# A minibinder against an Anopheles thyroglobulin type-1 domain protein

The starting design is a 76-residue minibinder with three helices. It lays its first helix against a helix of the target, a thyroglobulin type-1 domain-containing protein from Anopheles, while its N-terminal loop reaches over the neighbouring strands. All structures and binding effects described here are computed, not measured in a laboratory.

Target sequence: FDRDICQPDGYYDRIQLHPTGGYRYCSDKDGAPIEDYRAPLGSRLAASMNCKCARARKLLIDSKSLEIPECCPNGNYKRLACRRGECYCVDEDGAQVSIERPEKDKQNLPCYNDGDYCPLT

Starting binder: SYFNPEQLLVDYLEDNPGKKIEKVTAKDLYDYALKEYGKDPKLKFKSDKERKKYFEKELKDLYKSMGYDNFKSKIN

The two are predicted to dock like this:
């Protein structure tokens, strides 16, 4: 798990608990919440939560990148990503796992669906 | 195959959390990409020279777009 990779370095875990609010949320390396990425305790969104996209998004926004990823409500990568007019399927780490296609042809991607591309486990 | 330099930078900094983004070089990112993605079809080029030139251009463009004019873009 990526959580094991982050654990010993003195930085905060990506996923924090808000016990009185009843949700998990994504945090940056200083422990501050990243936007509104959160999931209710006991939900399927919380069970699958990894906050990898939220961390990437925070880094790229702070760095003034022109290409900023869109994340699921729980801070995970969506299964379909688009960048500079090309769309492609990604894995849990945001890595491309399909051939890219122009955005107008995204229906030909193996991850294409009518939903929000936010898988539940 | 599609190259995403933003994702490469993100992945590098996740694995190198003490590294400051302004101190990262194109060689750092290139060496990381070969180590972590070496079998990825996105990295298949006719030669090492062509691959290096491609990375130098894409990473220079990324850093310039983020406001870094002094990015060390040469590999080797």
């Amino acid at each position: 798990f990526d959580r094991d990779i982050c654990q010993p370095d003195g930085y905060y875990d990506r996923i924090q608990l808000h016990p009185t609010g009843g949700y998990r949320y994504c945090s940056d390396k200083d422990g501050a919440p990243i936007e509104d990425y959160r999931a209710p305790l006991g939900s399927r969104l919380a069970a699958s939560m990894n906050c990898k996209c939220a961390r990437a998004r925070k880094l790229l926004i702070d760095s003034k990148s022109l290409e900023i990823p869109e994340c699921c409500p729980n801070g995970n990568y969506k299964r379909l990503a688009c960048r500079r007019g090309e769309c492609y399927c990604v894995d849990e780490d945001g890595a491309q796992v399909s051939i890219e296609r122009p955005e107008k042809d995204k229906q030909n991607l193996p991850c294409y669906n009518d939903g929000d591309y936010c898988p539940l486990t | 195959s599609y190259f995403n330099p933003e994702q490469l930078l993100v992945d590098y900094l996740e694995d190198n959390p003490g590294k400051k983004i302004e101190k990262v070089t194109a060689k750092d990112l290139y060496d990381y990409a070969l180590k972590e993605y070496g079998k990825d079809p996105k990295l298949k080029f006719k030669s090492d020279k062509e691959r290096k030139k491609y990375f130098e251009k894409e990473l220079k463009d990324l850093y310039k777009s983020m406001g870094y004019d002094n990015f060390k873009s040469k590999i080797n």

The binder's Val10 and Leu13 cover a hydrophobic patch formed by the target's Ala56, Leu59 and Leu60. Beside it, the target's Arg83 forms a salt bridge with binder Glu6 and hydrogen bonds with binder Tyr2. Binder Asn4 and Gln7 hydrogen-bond to the target's Tyr88 and Tyr77, respectively, and binder Pro17 meets target Tyr11.

Each trial mutates the parent, meaning the best binder so far, and is judged against it.

## The N-terminal loop and the edges of the site

Trial 1, Pro17Phe + Glu58Trp + Ser65Met, makes the modelled interaction much weaker. Phe17 reaches the target's Lys29 but loses the backbone hydrogen bond to its Tyr11. Met65 moves from target Leu66 to Glu67 and Arg84, and Trp58 finds no lasting partner. The binder shifts, drawing its Glu6 away from target Leu60, so the extra bulk may be disturbing the fit.

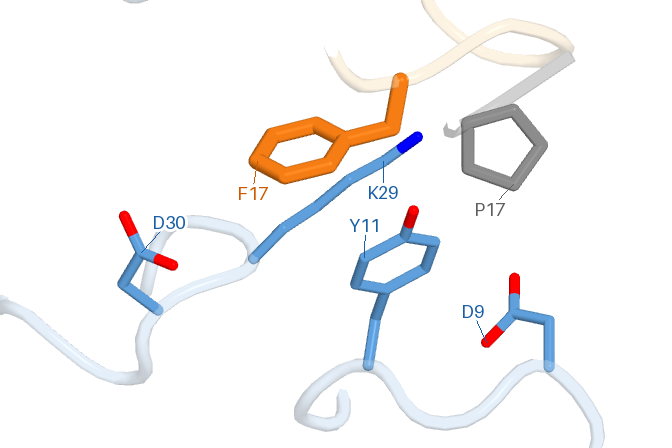
Pro17Phe near target Tyr11 and Lys29, with the old side chain in gray, the new one in orange and target residues in blue. Each close-up shows one of several predicted models, with close polar atoms joined by dashes; the discussion ignores those that don't recur across predictions.

In trial 2, Tyr2Leu + Asn4Tyr, the modelled interaction also gets much weaker. Leu2 keeps a backbone hydrogen bond to target Glu100 but has neither the ring nor the hydroxyl that engaged target Arg83. Tyr4 lies against the target's Arg83, Arg84 and Tyr88, without the hydrogen bond asparagine made. The added bulk apparently cannot replace those polar contacts.

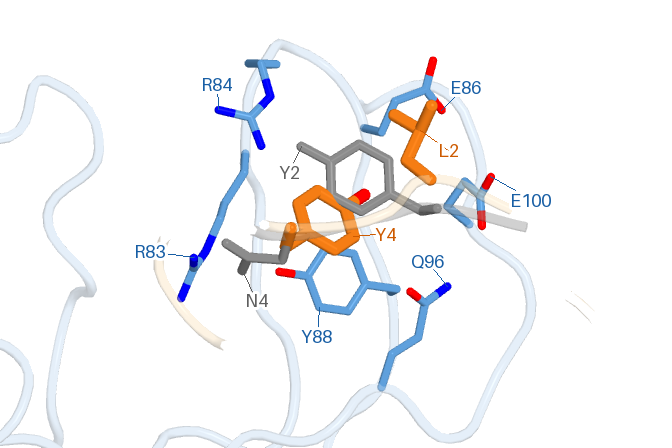
Tyr2Leu + Asn4Tyr among target Arg83, Arg84, Tyr88 and Glu100.

Trial 3 combines Tyr2Gln + Asp11Val + Glu14Lys, and the modelled interaction is far weaker, with no reliable placement of the binder. Glutamine removes the ring at position 2, and Lys14 puts a positive charge near the target's Arg14 and Arg55. Either could hurt, but there are no trustworthy new contacts to inspect.

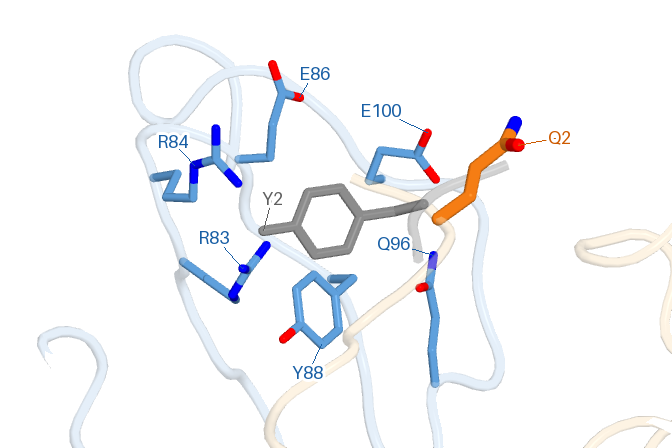
Tyr2Gln, overlaid on the parent's pose, near target Arg83, Tyr88 and Glu100.

With Pro5Glu + Met66Asn in trial 4, the modelled interaction weakens sharply. Where proline rested against target Arg83, Glu5 forms salt bridges with Arg83 and Arg84, but it also approaches the target's negatively charged Glu100. Asn66 adds hydrogen bonds to target Ser65 and the Glu67 backbone. The pose shifts and binder Asn4 loses its hydrogen bond, so the new polar contacts seem to come at a price.

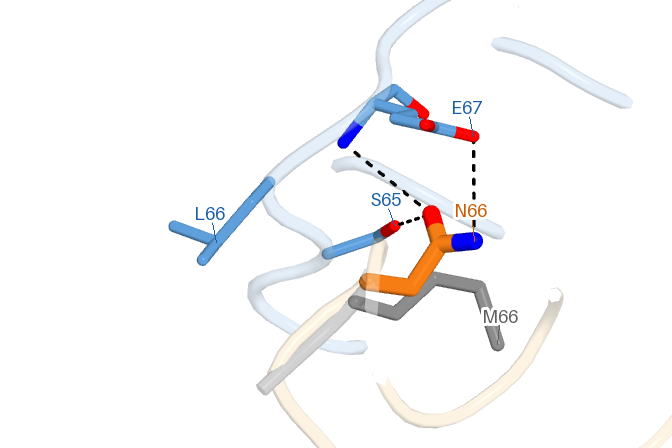
Met66Asn beside target Ser65, Leu66 and Glu67, with the parent overlaid on the new pose.

Trial 5, Phe3His + Pro17Ala + Glu58Asp, leaves the modelled interaction about the same. Ala17 lets go of target Tyr11, while positions 3 and 58 contribute little before or after. The binder shifts, and its Asn4 trades target Tyr88 for Tyr77 and the Asp93 backbone. Pro17's contact therefore looks dispensable here. The starting design remains the parent.

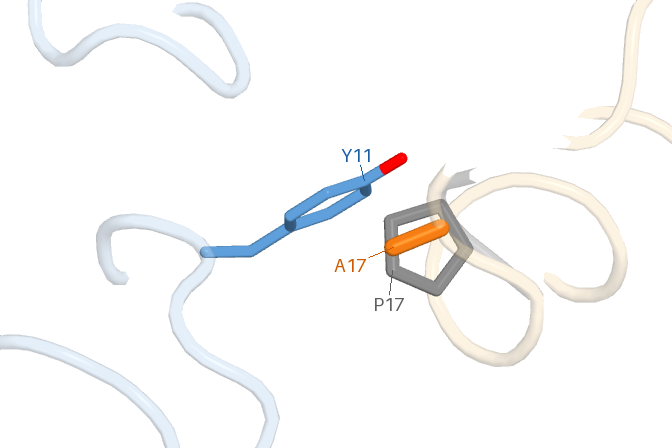
Pro17Ala beside target Tyr11, with the parent overlaid on the new pose.

## The target's helix and the loop around its Ala95

In trial 6, Val10Ala + Asp11Ala + Tyr37Phe, the modelled interaction gets stronger. Ala10 touches only Ala56 of the target's hydrophobic patch, and Ala11 removes a charge that sat loosely by target Asp93. On the second helix, Phe37 meets target Ala95, whereas tyrosine had no regular partner. Binder Gln7 also reaches Ala95, giving up its hydrogen bond to target Tyr77, and binder Glu14 settles against target Arg14. Smaller side chains may let the first helix seat better, though the three mutations cannot be separated. This variant becomes the parent.

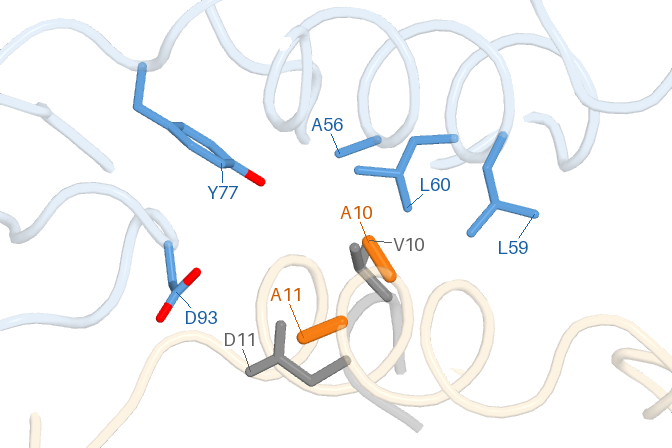
Val10Ala + Asp11Ala facing target Ala56, Leu59, Leu60 and Asp93.

Trial 7 adds Phe3Met + Leu43Phe, and the modelled interaction strengthens again. Phe3 only grazed the target, but the flexible Met3 lies against its Asp93 and Ala95. Leu43 made no lasting contact, whereas Phe43 spreads along the target's Gln96, Val97, Ser98 and Ile99. As the pose shifts, binder Tyr2 pairs its backbone with that of target Gln96, and binder Gln7 hydrogen-bonds to the target's Gly94 backbone. Better coverage of this loop is the likely benefit, and both mutations are carried forward.

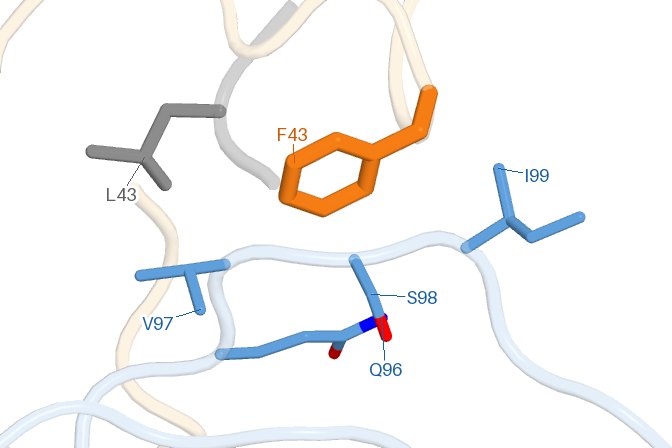
Leu43Phe along target Gln96 to Ile99, with the parent overlaid on the new pose.

Leu34Gln + Asp69Thr, in trial 8, leaves the modelled interaction essentially unchanged. Neither position, one in the second helix and one in a loop, engages the target before or after. The parent stays.

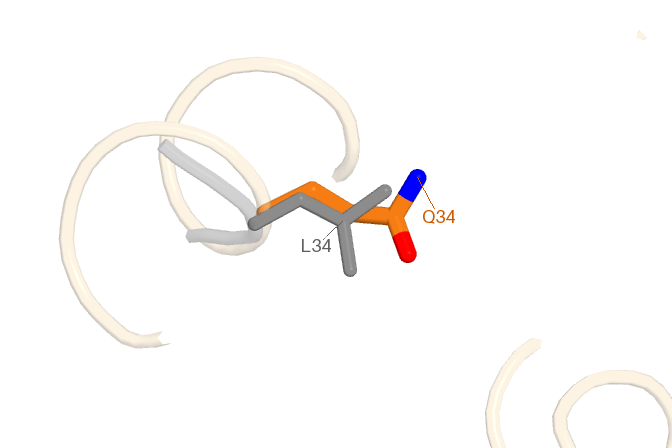
Leu34Gln, with no target residue near enough to be drawn.

## The first helix and the target's arginines

Trial 9, Glu6Asp + Pro17Ser, gives a much weaker modelled interaction. Asp6 keeps the salt bridge to target Arg83 and the contact with Leu60, and adds a hydrogen bond to target Ser65. Ser17 hydrogen-bonds to the target's Asp9, Tyr11 and Lys29, while binder Glu14 loses the salt bridge to Lys29 that it has in the parent. That loss may matter, but the contacts hardly explain so large a drop.

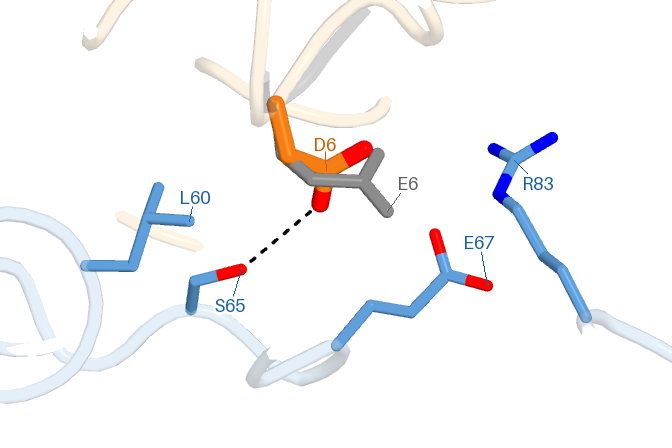
Glu6Asp among target Leu60, Ser65, Glu67 and Arg83.

The modelled interaction also gets much weaker in trial 10, Glu6Val + Met66Trp. Val6 still touches target Leu60 and avoids the like-charge encounter with Glu67, but cannot form the salt bridge to Arg83. Trp66 keeps methionine's contact with target Ser63, adds a hydrogen bond to its backbone and leaves target Ser65. The missing charge at position 6 is a plausible cost.

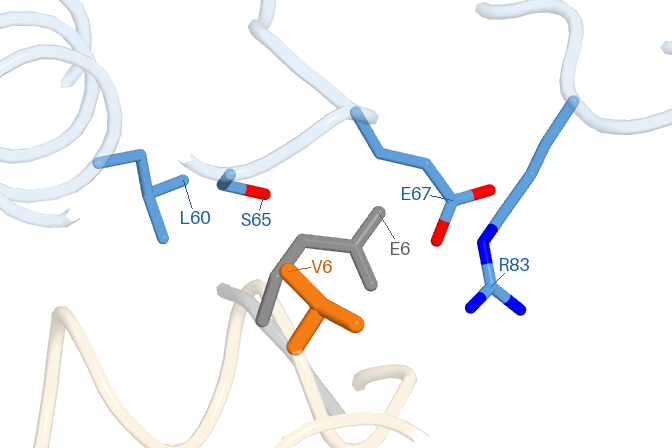
Glu6Val among target Leu60, Ser65, Glu67 and Arg83.

For trial 11, Glu6Tyr + Glu58Arg + Met66Asn, the modelled interaction is far weaker. Tyr6 touches a broad surface, including the target's Leu60, Ile68 and Pro69, and hydrogen-bonds to the backbone of its Cys82. Yet the parent's salt bridges from Glu6 to target Arg83 and from Glu58 to target Arg84 are gone. Arg58 and Asn66 find no partners, and the shifted pose lifts binder Met3 off the target.

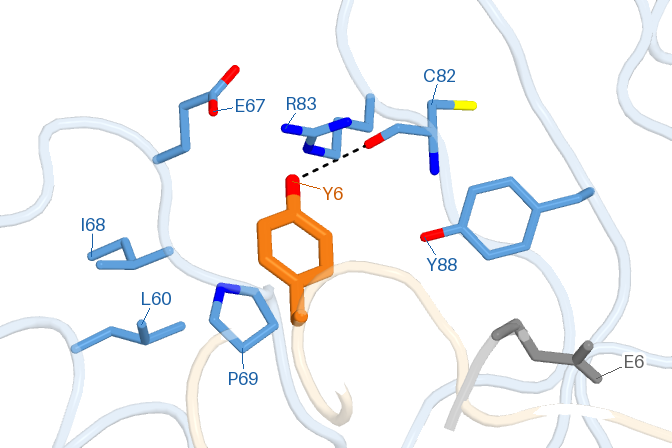
Glu6Tyr near target Leu60, Ile68, Pro69 and Arg83, with the parent overlaid on the new pose.

Trial 12, Ala10Thr + Phe37Leu + Leu62Tyr, greatly weakens the modelled interaction and leaves the pose uncertain. Threonine brings a branched, polar side chain to target Ala56, leucine removes the ring from target Ala95, and tyrosine enlarges a position that only brushed target Ser65. Any of these could spoil the fit.

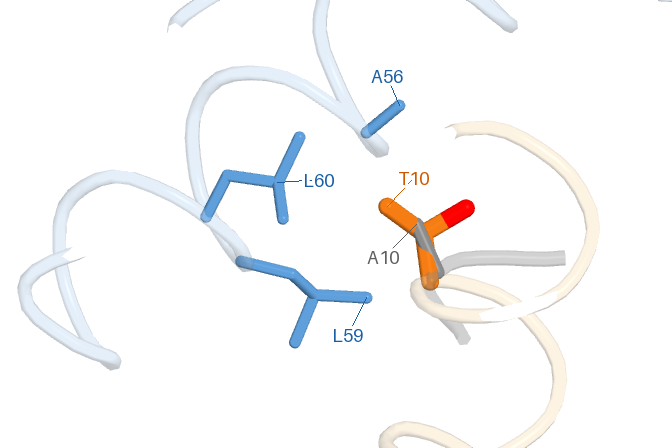
Ala10Thr facing target Ala56, Leu59 and Leu60.

With Tyr2Gln + Gln7Met in trial 13, the modelled interaction becomes much weaker. Gln2 loses the backbone pairing with target Gln96. Met7 touches the target's Gly94 and Ala95 but lacks the amide that hydrogen-bonded to Gly94. Binder Met3 also disengages, and binder Lys44 loses its salt bridge to target Glu100, suggesting that the hold on the whole loop has loosened.

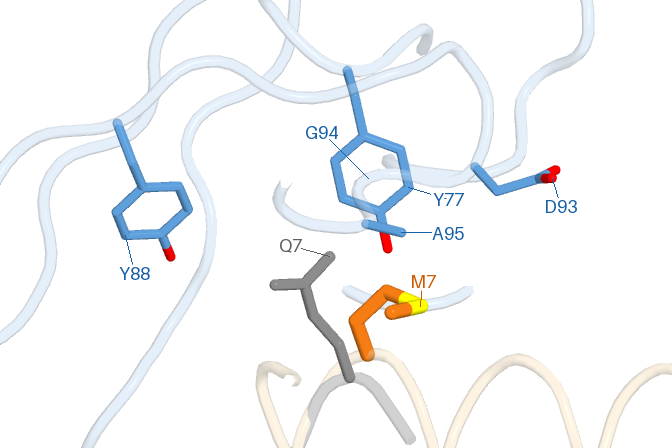
Gln7Met near target Tyr77, Gly94 and Ala95.

Trial 14, Glu6Asp + Lys44Tyr + Glu58Asp, again makes the modelled interaction far weaker. This time the shorter Asp6 misses target Arg83, although Asp58 bridges both Arg83 and Arg84. Tyr44 cannot replace lysine's salt bridge to target Glu100, and binder Glu14 lets go of target Lys29. One new charge pair apparently does not repay these losses.

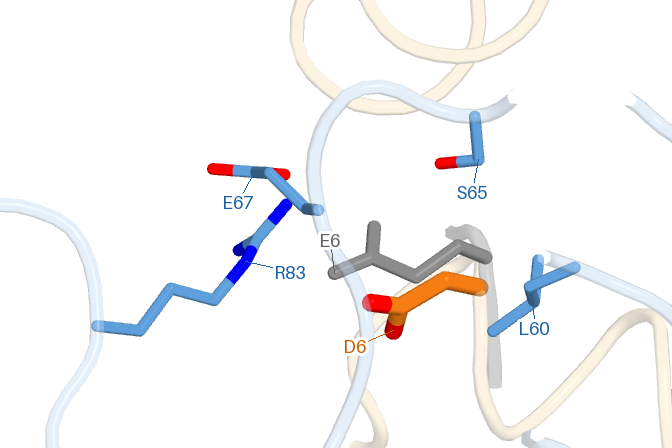
Glu6Asp with target Leu60, Ser65, Glu67 and Arg83.

In trial 15, Pro5Glu + Glu58Asn, the modelled interaction weakens severely and no dependable pose emerges. Asn58 removes the charge that paired with target Arg84. Glu5 replaces a proline that only skimmed target Arg83 but may help shape the start of the first helix, which would also fit trial 4.

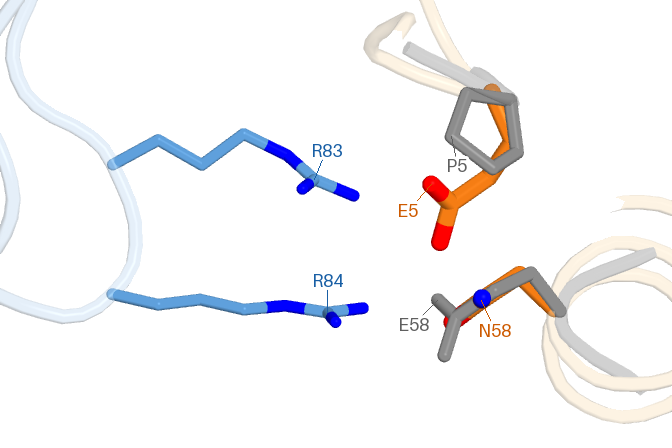
Pro5Glu + Glu58Asn, overlaid on the parent's pose, near target Arg83 and Arg84.

Glu6Ala + Ala10Val, in trial 16, produces a much weaker modelled interaction. Ala6 still touches target Leu60 but gives up the salt bridge to Arg83, which binder Glu58 takes over. Val10 reaches target Leu59 as well as Ala56, while binder Glu14 loses target Lys29. The helix may be seated less well, through either mutation.

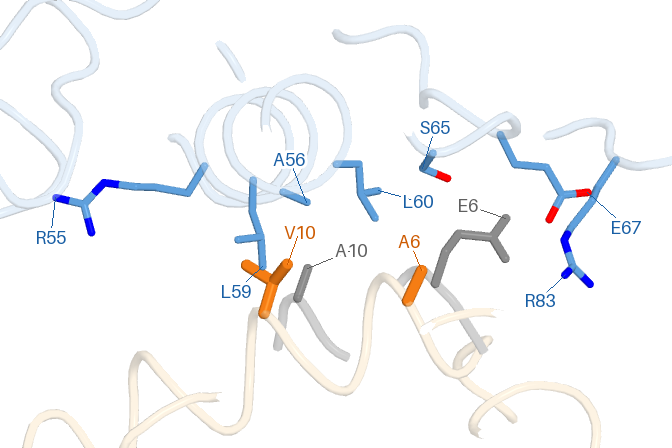
Glu6Ala + Ala10Val beside target Ala56, Leu59, Leu60 and Arg83.

## The third helix and the binder's loops

Trial 17 makes Tyr54His + Phe55Tyr + Leu59Phe, and the modelled interaction gets stronger. None of these third-helix positions holds a contact with the target before or after, so the interface offers no explanation. A change in the binder's internal packing is one possibility. This variant becomes the parent.

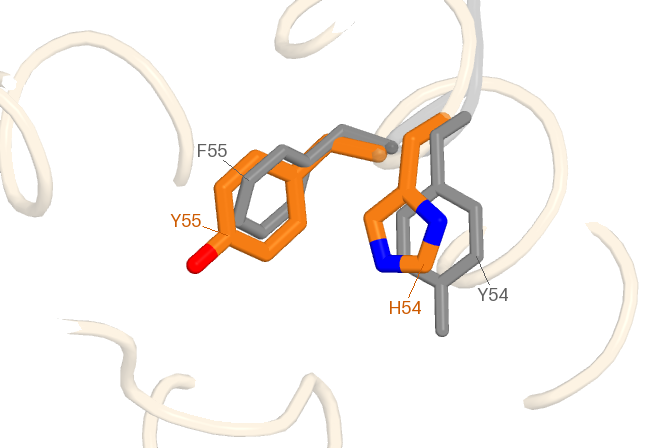
Tyr54His + Phe55Tyr, with no target residue near enough to be drawn.

With Pro17Leu + Phe43Trp + Glu58Lys in trial 18, the modelled interaction gets far weaker and the binder cannot be placed reliably. Lys58 reverses the charge facing target Arg84, Trp43 may be too large for its place along target Gln96 to Ile99, and Leu17 replaces the proline beside target Tyr11 and Lys29. The responsibility cannot be divided, and the parent stays.

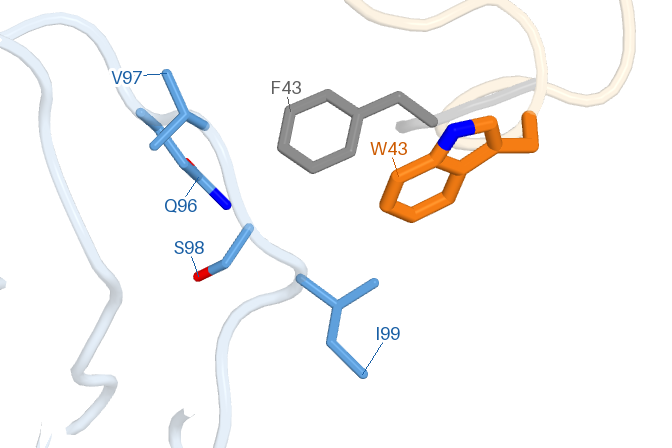
Phe43Trp, overlaid on the parent's pose, along target Gln96 to Ile99.

## The interface as a whole

The best design comes from trial 17 and also carries the mutations of trials 6 and 7. Its modelled interaction is much stronger than that of the starting design, and its interface is predicted with confidence.

Final binder: SYMNPEQLLAAYLEDNPGKKIEKVTAKDLYDYALKEFGKDPKFKFKSDKERKKHYEKEFKDLYKSMGYDNFKSKIN

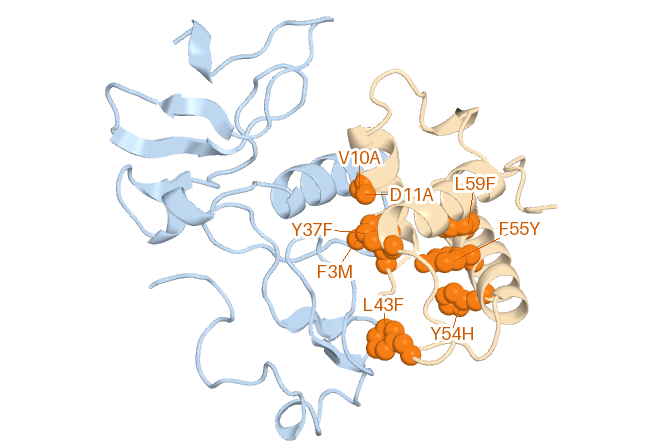
The final complex, with the target in pale blue, the binder in pale orange and side chains that differ from the start as orange spheres.

Every trial changes several residues, so these preferences are inferences. The predictions favor a compact hydrophobic face against the target's helix, with alanine at binder position 10 and leucine at 13, and an uncharged alanine alongside at 11. Along the target's loop from Asp93 to Ile99, they favor methionine at binder position 3 and phenylalanines at 37 and 43, with Tyr2 and Gln7 hydrogen-bonding to the target's backbone.

Around these contacts, they favor complementary charges. Binder Glu6 pairs with target Arg83, binder Glu14 with target Arg14, Lys29 and Arg55, binder Glu58 with target Arg84, and binder Lys44 with target Glu100. Every variant that replaces Glu6, even with aspartate, has a much weaker modelled interaction, as does every variant that replaces Tyr2 or Pro5.

The predictions argue against positive charges facing the target's arginines, and against adding bulk or hydrogen bonds at the edges when that disturbs contacts already in place.